Minibinder variants against a DUF551 protein

The target was a DUF551 domain-containing protein from Enterobacterales.

Target sequence: MEWIKCSERMPEDRSGVLLWDADLEEVISGHYSHKTQLFYHHGHLIENEITHWCMPPQPEFFKLVVASN

Starting minibinder: QQYFNPYNMSIEDLEELAEVLKEIIRTSKSKRLRSQASKALQTVDDYRQALENGVFDEEDDEGLQLMKSEFQVYISQGLWQIDEALAQ

Folding the sequences together gives this model.
């Protein structure tokens, strides 16, 4: 995944993306509104500072190995 | 091996993914991997419940479909992190 600085460019309008919440130092999901110029998660305003965003890779499949001891 | 596409999963696919994540939590020696699997599992369970309750059945509701996509991207990121950790 490649993180994009919000100072360089913003996400497409109303597109689900990953966000870096700089205040909590964690990844959350959400979207950006070009109309309000604010970030939202499940329709709720994100009040913390969002400094980076990205789209995760979109492979059709993730391959997970079920381990047995 | 099991394959999952976070953007096209049925309720049954989500149940299978949940079982894989639970197995990782039970068996992994890595605290980081167990933590990543636990976060992914919580999101998988929340998304499954929303699908079961018909939350996203209104396909014309842009706000609900956007919420659906937010679940999907978060699950995708969780699986990416787990896949990366397993490759170490």
């Amino acid at each position: 995944m490649e993180w994009i600085k919000c100072s360089e460019r913003m996400p497409e309008d109303r597109s689900g993306v990953l966000l870096w919440d700089a205040d909590l130092e964690e990844v959350i999901s959400g979207h950006y509104s070009h109309k309000t110029q604010l970030f939202y998660h499940h329709g709720h305003l994100i009040e913390n500072e969002i400094t980076h965003w990205c789209m995760p890779p979109q492979p059709e499949f993730f391959k997970l190995v079920v381990a047995s001891n | 091996q099991q394959y999952f596409n976070p953007y096209n999963m049925s309720i049954e696919d989500l149940e299978e993914l949940a079982e894989v994540l639970k197995e990782i939590i039970r068996t992994s020696k890595s605290k980081r991997l167990r933590s990543q699997a636990s976060k992914a599992l919580q999101t998988v369970d929340d998304y499954r419940q929303a699908l079961e309750n018909g939350v996203f059945d209104e396909e014309d509701d842009e706000g609900l479909q956007l919420m659906k996509s937010e679940f999907q991207v978060y699950i995708s990121q969780g699986l990416w992190q787990i896949d990366e950790a397993l490759a170490q």

All structures and binding outcomes here were computed from modelled interfaces rather than measured.

Round 1 tried Val73→Asp in the binder's third helix, and computed binding fell sharply. The valine had rested against target Gly16 and Pro56, whereas the aspartate variant could not be placed reliably on the target. Burying a charge against that largely nonpolar patch was probably costly.

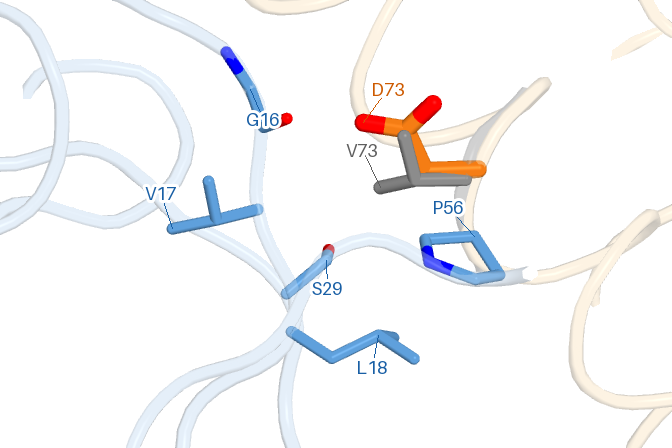
Val73→Asp overlaid on the baseline pose near target Gly16, Leu18 and Pro56, with the old side chain gray, the new one orange and target residues blue. Throughout, dashed lines are the polar contacts of just the one model drawn; the text follows the consensus of the predictions, so the two can differ.

Round 2 made the mutation Val73→Trp, which gave a much poorer predicted binder. Again there was no dependable bound arrangement to inspect. Tryptophan is hydrophobic but far larger than valine, so the space beside target Gly16 and Pro56 may have been too tight.

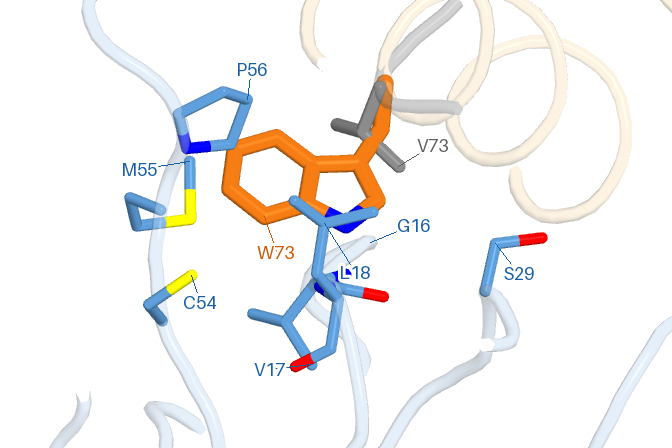
Val73→Trp overlaid on the baseline pose among target Gly16, Leu18, Met55 and Pro56.

With Val73→Thr in round 3, computed binding also dropped steeply, and the binding mode was uncertain. Threonine has nearly the shape of valine, with a hydroxyl replacing one methyl group. Taken together, the three substitutions suggested that this spot needed a side chain both compact and nonpolar.

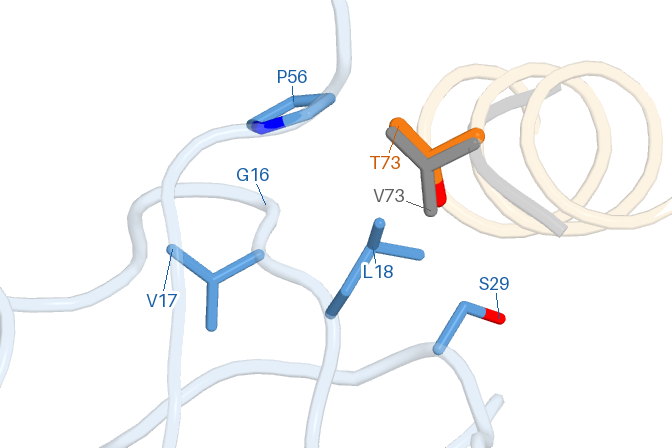
Val73→Thr with target Gly16, Val17, Leu18, Ser29 and Pro56.

Round 4 tested Met67→Gln on the same helix, and computed binding went far down. Methionine had lain against His42 in a target loop, but the variant had no trustworthy placement. Glutamine has a similar reach, so its polar amide was plausibly a poor substitute for the thioether beside the histidine ring.

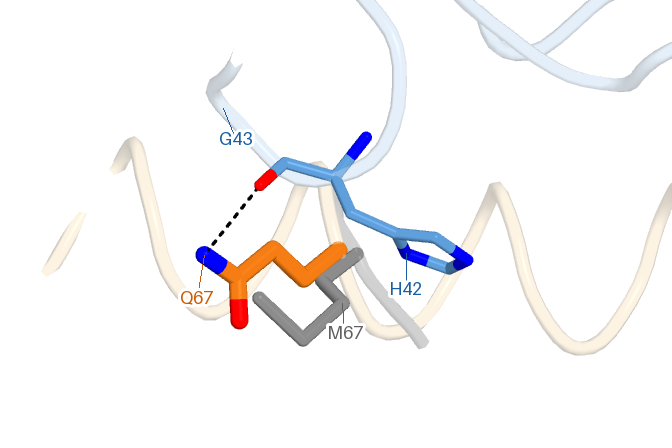
Met67→Gln beside target His42 and Gly43.

Met67→Leu, in round 5, likewise made a far poorer predicted binder, with no reliable docked position. Hydrophobicity alone did not appear to be enough. The contact with target His42 may have depended on methionine's longer, unbranched chain. The starting design remained the baseline.

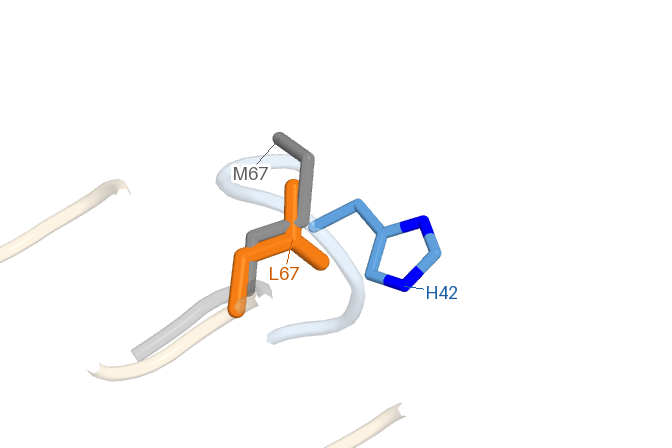
Met67→Leu overlaid on the baseline pose next to target His42.

Round 6 introduced Ser76→Ala in the third helix, and computed binding rose greatly. Serine had only grazed target Pro56, Pro57 and Phe62, while alanine settled against Pro56. Binder Ser69 also gained a hydrogen bond to the backbone of target Gly16. Removing a hydroxyl from nonpolar surroundings probably helped, as might alanine's preference for helices. This variant became the baseline.

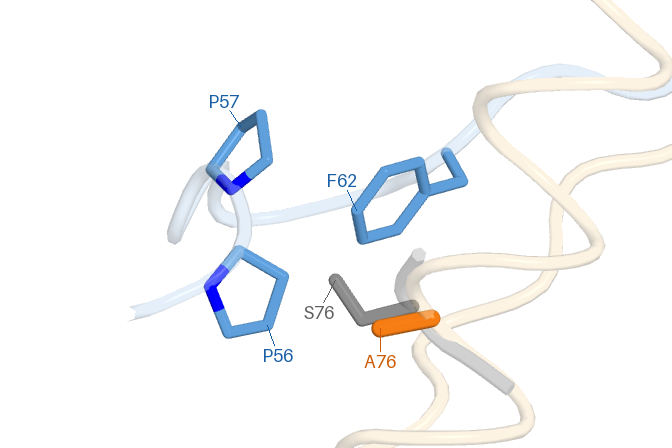
Ser76→Ala with target Pro56, Pro57 and Phe62.

In round 7, Glu70→Asn sent computed binding far below the new baseline. From the third helix, Glu70 had touched target Gly30, His41 and His42 and hydrogen-bonded to the His31 side chain and the backbone of His31 and His42. Its own backbone bonded to target Ser29. The variant's placement was unreliable, and the shorter, neutral asparagine likely could not sustain that network.

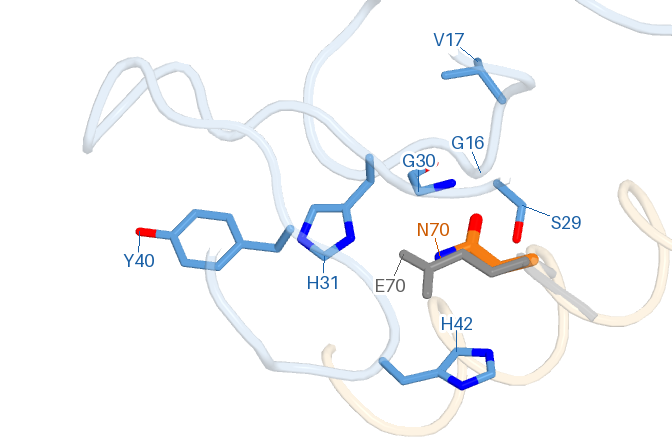
Glu70→Asn overlaid on the baseline pose near target Ser29, Gly30, His31 and His42.

Round 8 tried Trp80→Phe farther along the helix, producing a much poorer predicted binder. In the baseline, tryptophan contacted target Met1 and Pro57, but phenylalanine met Phe62 instead. Binder Tyr7 lost its contact with target Gln58, and binder Ser69 and Val73 both lost theirs with target Gly16. The smaller ring may have failed to span the same surface, letting the binder shift.

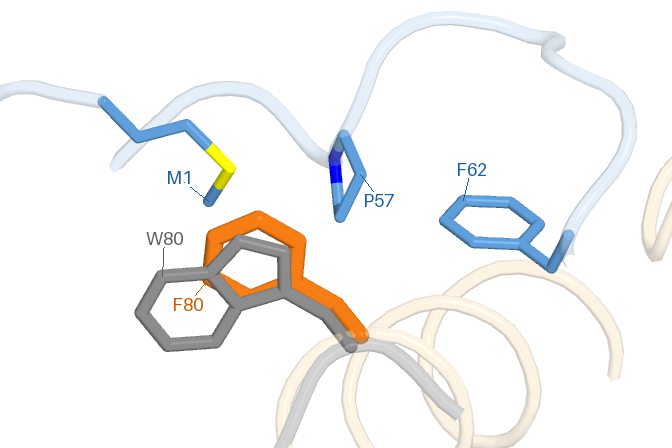
Trp80→Phe with target Met1, Pro57 and Phe62.

The neighbouring mutation Leu79→Phe lowered computed binding in round 9. Both side chains leaned on target Phe62, so the contacts did not explain the decline. Leucine stayed.

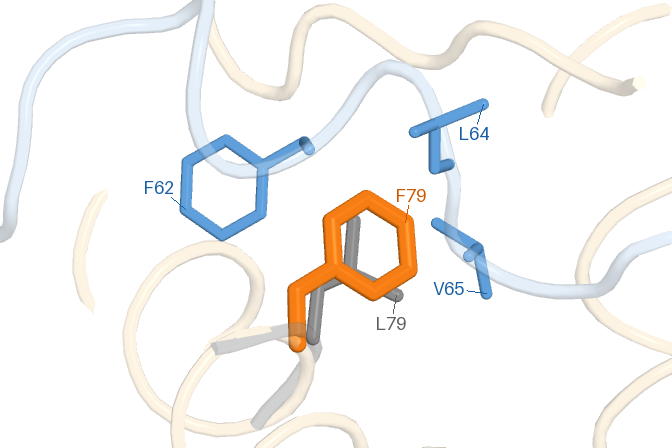
Leu79→Phe near target Phe62, Leu64 and Val65.

Round 10 tested Glu70→Ile, and computed binding fell heavily. No convincing complex emerged. An isoleucine side chain cannot form hydrogen bonds, which presumably left the polar groups of target His31 and His42 without their partner.

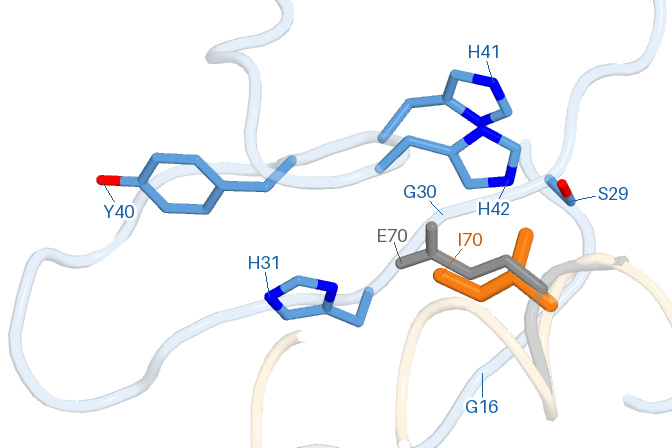
Glu70→Ile overlaid on the baseline pose beside target Gly30, His31, His41 and His42.

Gln2→Ser, in the binder's N-terminal loop, left computed binding essentially unchanged in round 11. Either residue formed a main-chain hydrogen bond with the backbone of target Leu64, which probably explained why the side chain mattered little. The mutation was not kept.

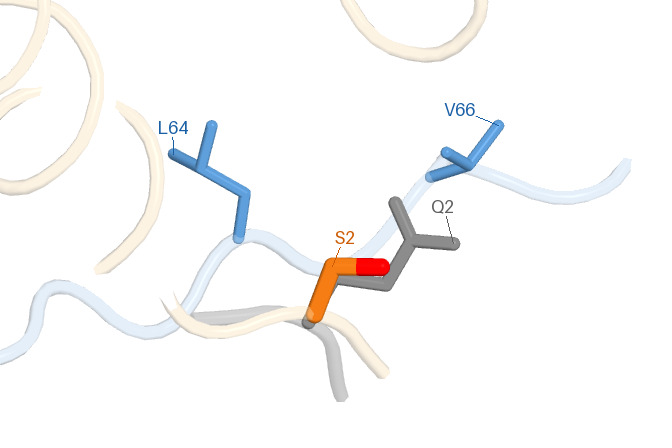
Gln2→Ser with target Leu64 and Val66.

Round 12 placed Gly63→Asp in the third helix and yielded a better predicted binder. Glycine had made no lasting contact, whereas aspartate formed a salt bridge with Arg14 in a target loop. Binder Glu62 gave up its own contact and salt bridge with that arginine, and the bond from binder Ser69 to target Gly16 disappeared. Meanwhile, binder Lys39 gained a salt bridge to target Glu26. Position 63 may have presented a negative charge to Arg14 more favorably, though several contacts moved at once. Asp63 joined Ala76 in the baseline.

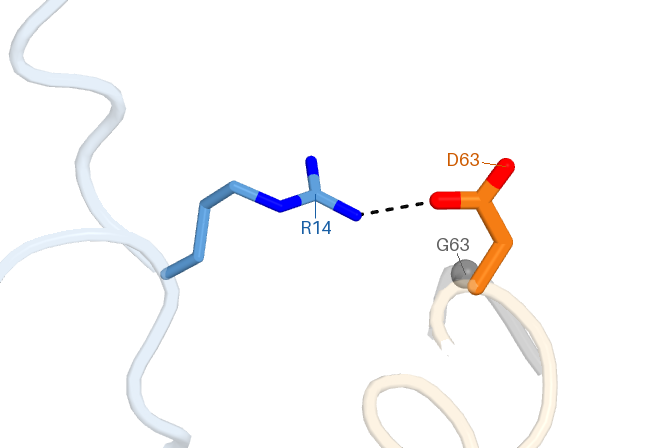
Gly63→Asp beside target Arg14.

In round 13, Gln2→Leu made no appreciable difference to computed binding. In this baseline the glutamine only brushed target Lys63 and Leu64, and leucine was just as peripheral at Leu64 and Val66. A hydrophobic side chain seemed to have little to engage there, and Gln2 was retained.

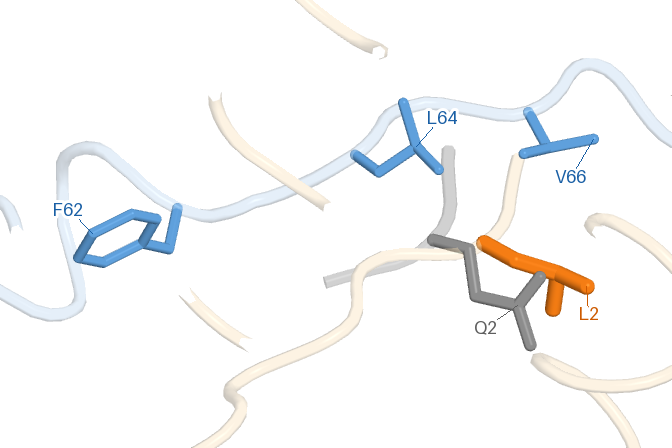
Gln2→Leu near target Phe62, Leu64 and Val66.

Round 14 tried Gln77→Tyr in the third helix, and computed binding went up. Glutamine had sat against the target's strand residues Leu18 and Val27. Tyrosine kept those contacts and reached Met1 as well. Binder Val73 picked up target Leu18 and binder Leu79 regained target Phe62, while the salt bridge from binder Lys39 to target Glu26 was lost. An aromatic ring likely covered this hydrophobic patch better than an amide. Tyr77 was carried forward.

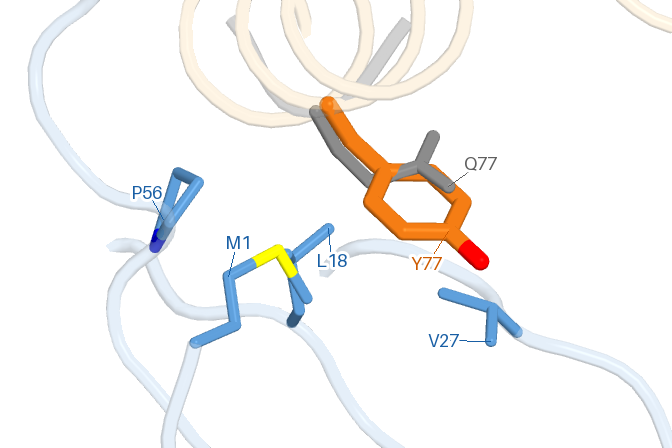
Gln77→Tyr with target Met1, Leu18, Val27 and Pro56.

After Tyr77→Phe in round 15, computed binding held about level. Phenylalanine touched the same target residues, Met1, Leu18 and Val27, suggesting that the ring mattered more than the hydroxyl. Binder Tyr7 added a hydrogen bond to the backbone of target Pro57, and binder Val73 met target Ser29, without evident benefit. The baseline kept tyrosine.

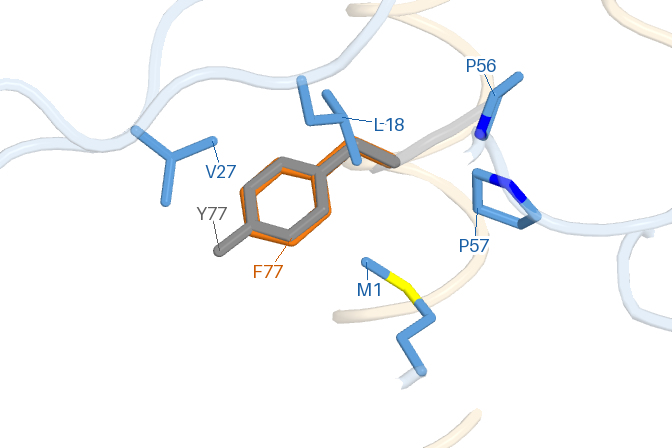
Tyr77→Phe among target Met1, Leu18, Val27 and Pro57.

Round 16 made Glu70→Tyr, and the result was a far poorer predicted binder. Tyrosine lay against target Gly30, His31, His41 and His42 and still hydrogen-bonded to the His31 side chain, while binder Asn5 gained a contact with target Pro59. However, the hydrogen bonds to target Ser29 and to the backbone of His31 and His42 were gone. As with asparagine and isoleucine, the likely problem was the missing carboxylate, for which extra surface contact did not compensate.

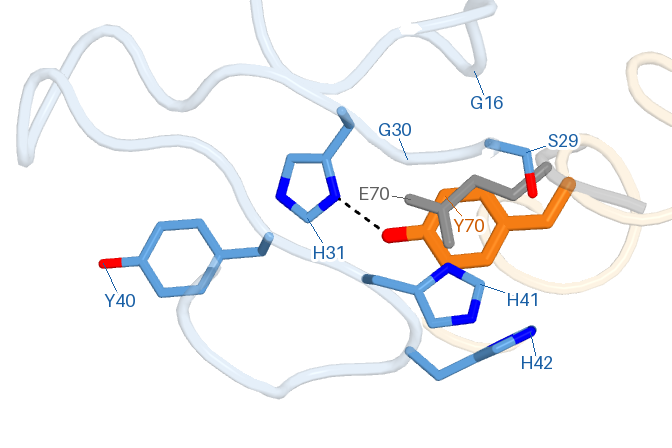
Glu70→Tyr with target Ser29, Gly30, His31, His41 and His42.

The best design overall carried Gly63→Asp, Ser76→Ala and Gln77→Tyr. It was a far better predicted binder than the start, and its interface was modelled with confidence.

Final sequence: QQYFNPYNMSIEDLEELAEVLKEIIRTSKSKRLRSQASKALQTVDDYRQALENGVFDEEDDEDLQLMKSEFQVYIAYGLWQIDEALAQ

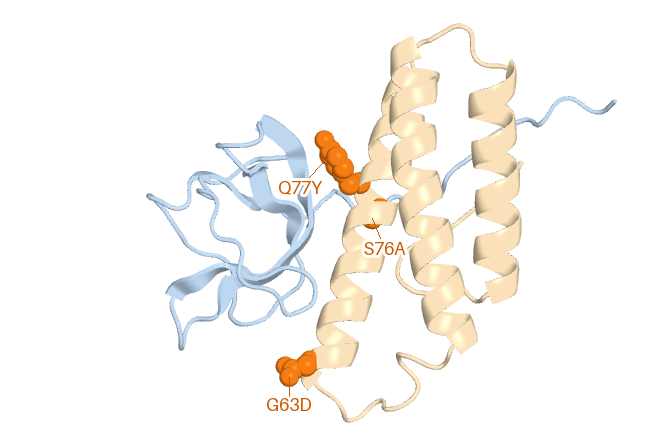
The whole final complex, with the target pale blue, the binder pale orange and the side chains that differ from the start shown as orange spheres.

For this target, the predictions favored an interface carried mainly by the binder's third helix. Its polar anchors were Glu70, hydrogen-bonded to target His31 and His42, and Asp63, paired with target Arg14. Around them, the preferred side chains were methionine at 67 against target His42, compact nonpolar valine at 73 and alanine at 76 against target Pro56, and either tyrosine or phenylalanine at 77 over target Met1, Leu18 and Val27. Leucine suited position 79 by target Phe62, and tryptophan suited 80 by target Met1 and Pro57. Binder Leu66, Phe71, Tyr74 and the N-terminal aromatic residues also made contacts, but were never varied.

The predictions argued against replacing Glu70, putting polarity or bulk at 73, using glutamine or leucine at 67, keeping a hydroxyl at 76, or placing phenylalanine at 79 or 80. Position 2 tolerated both substitutions tried, with no computed gain from either.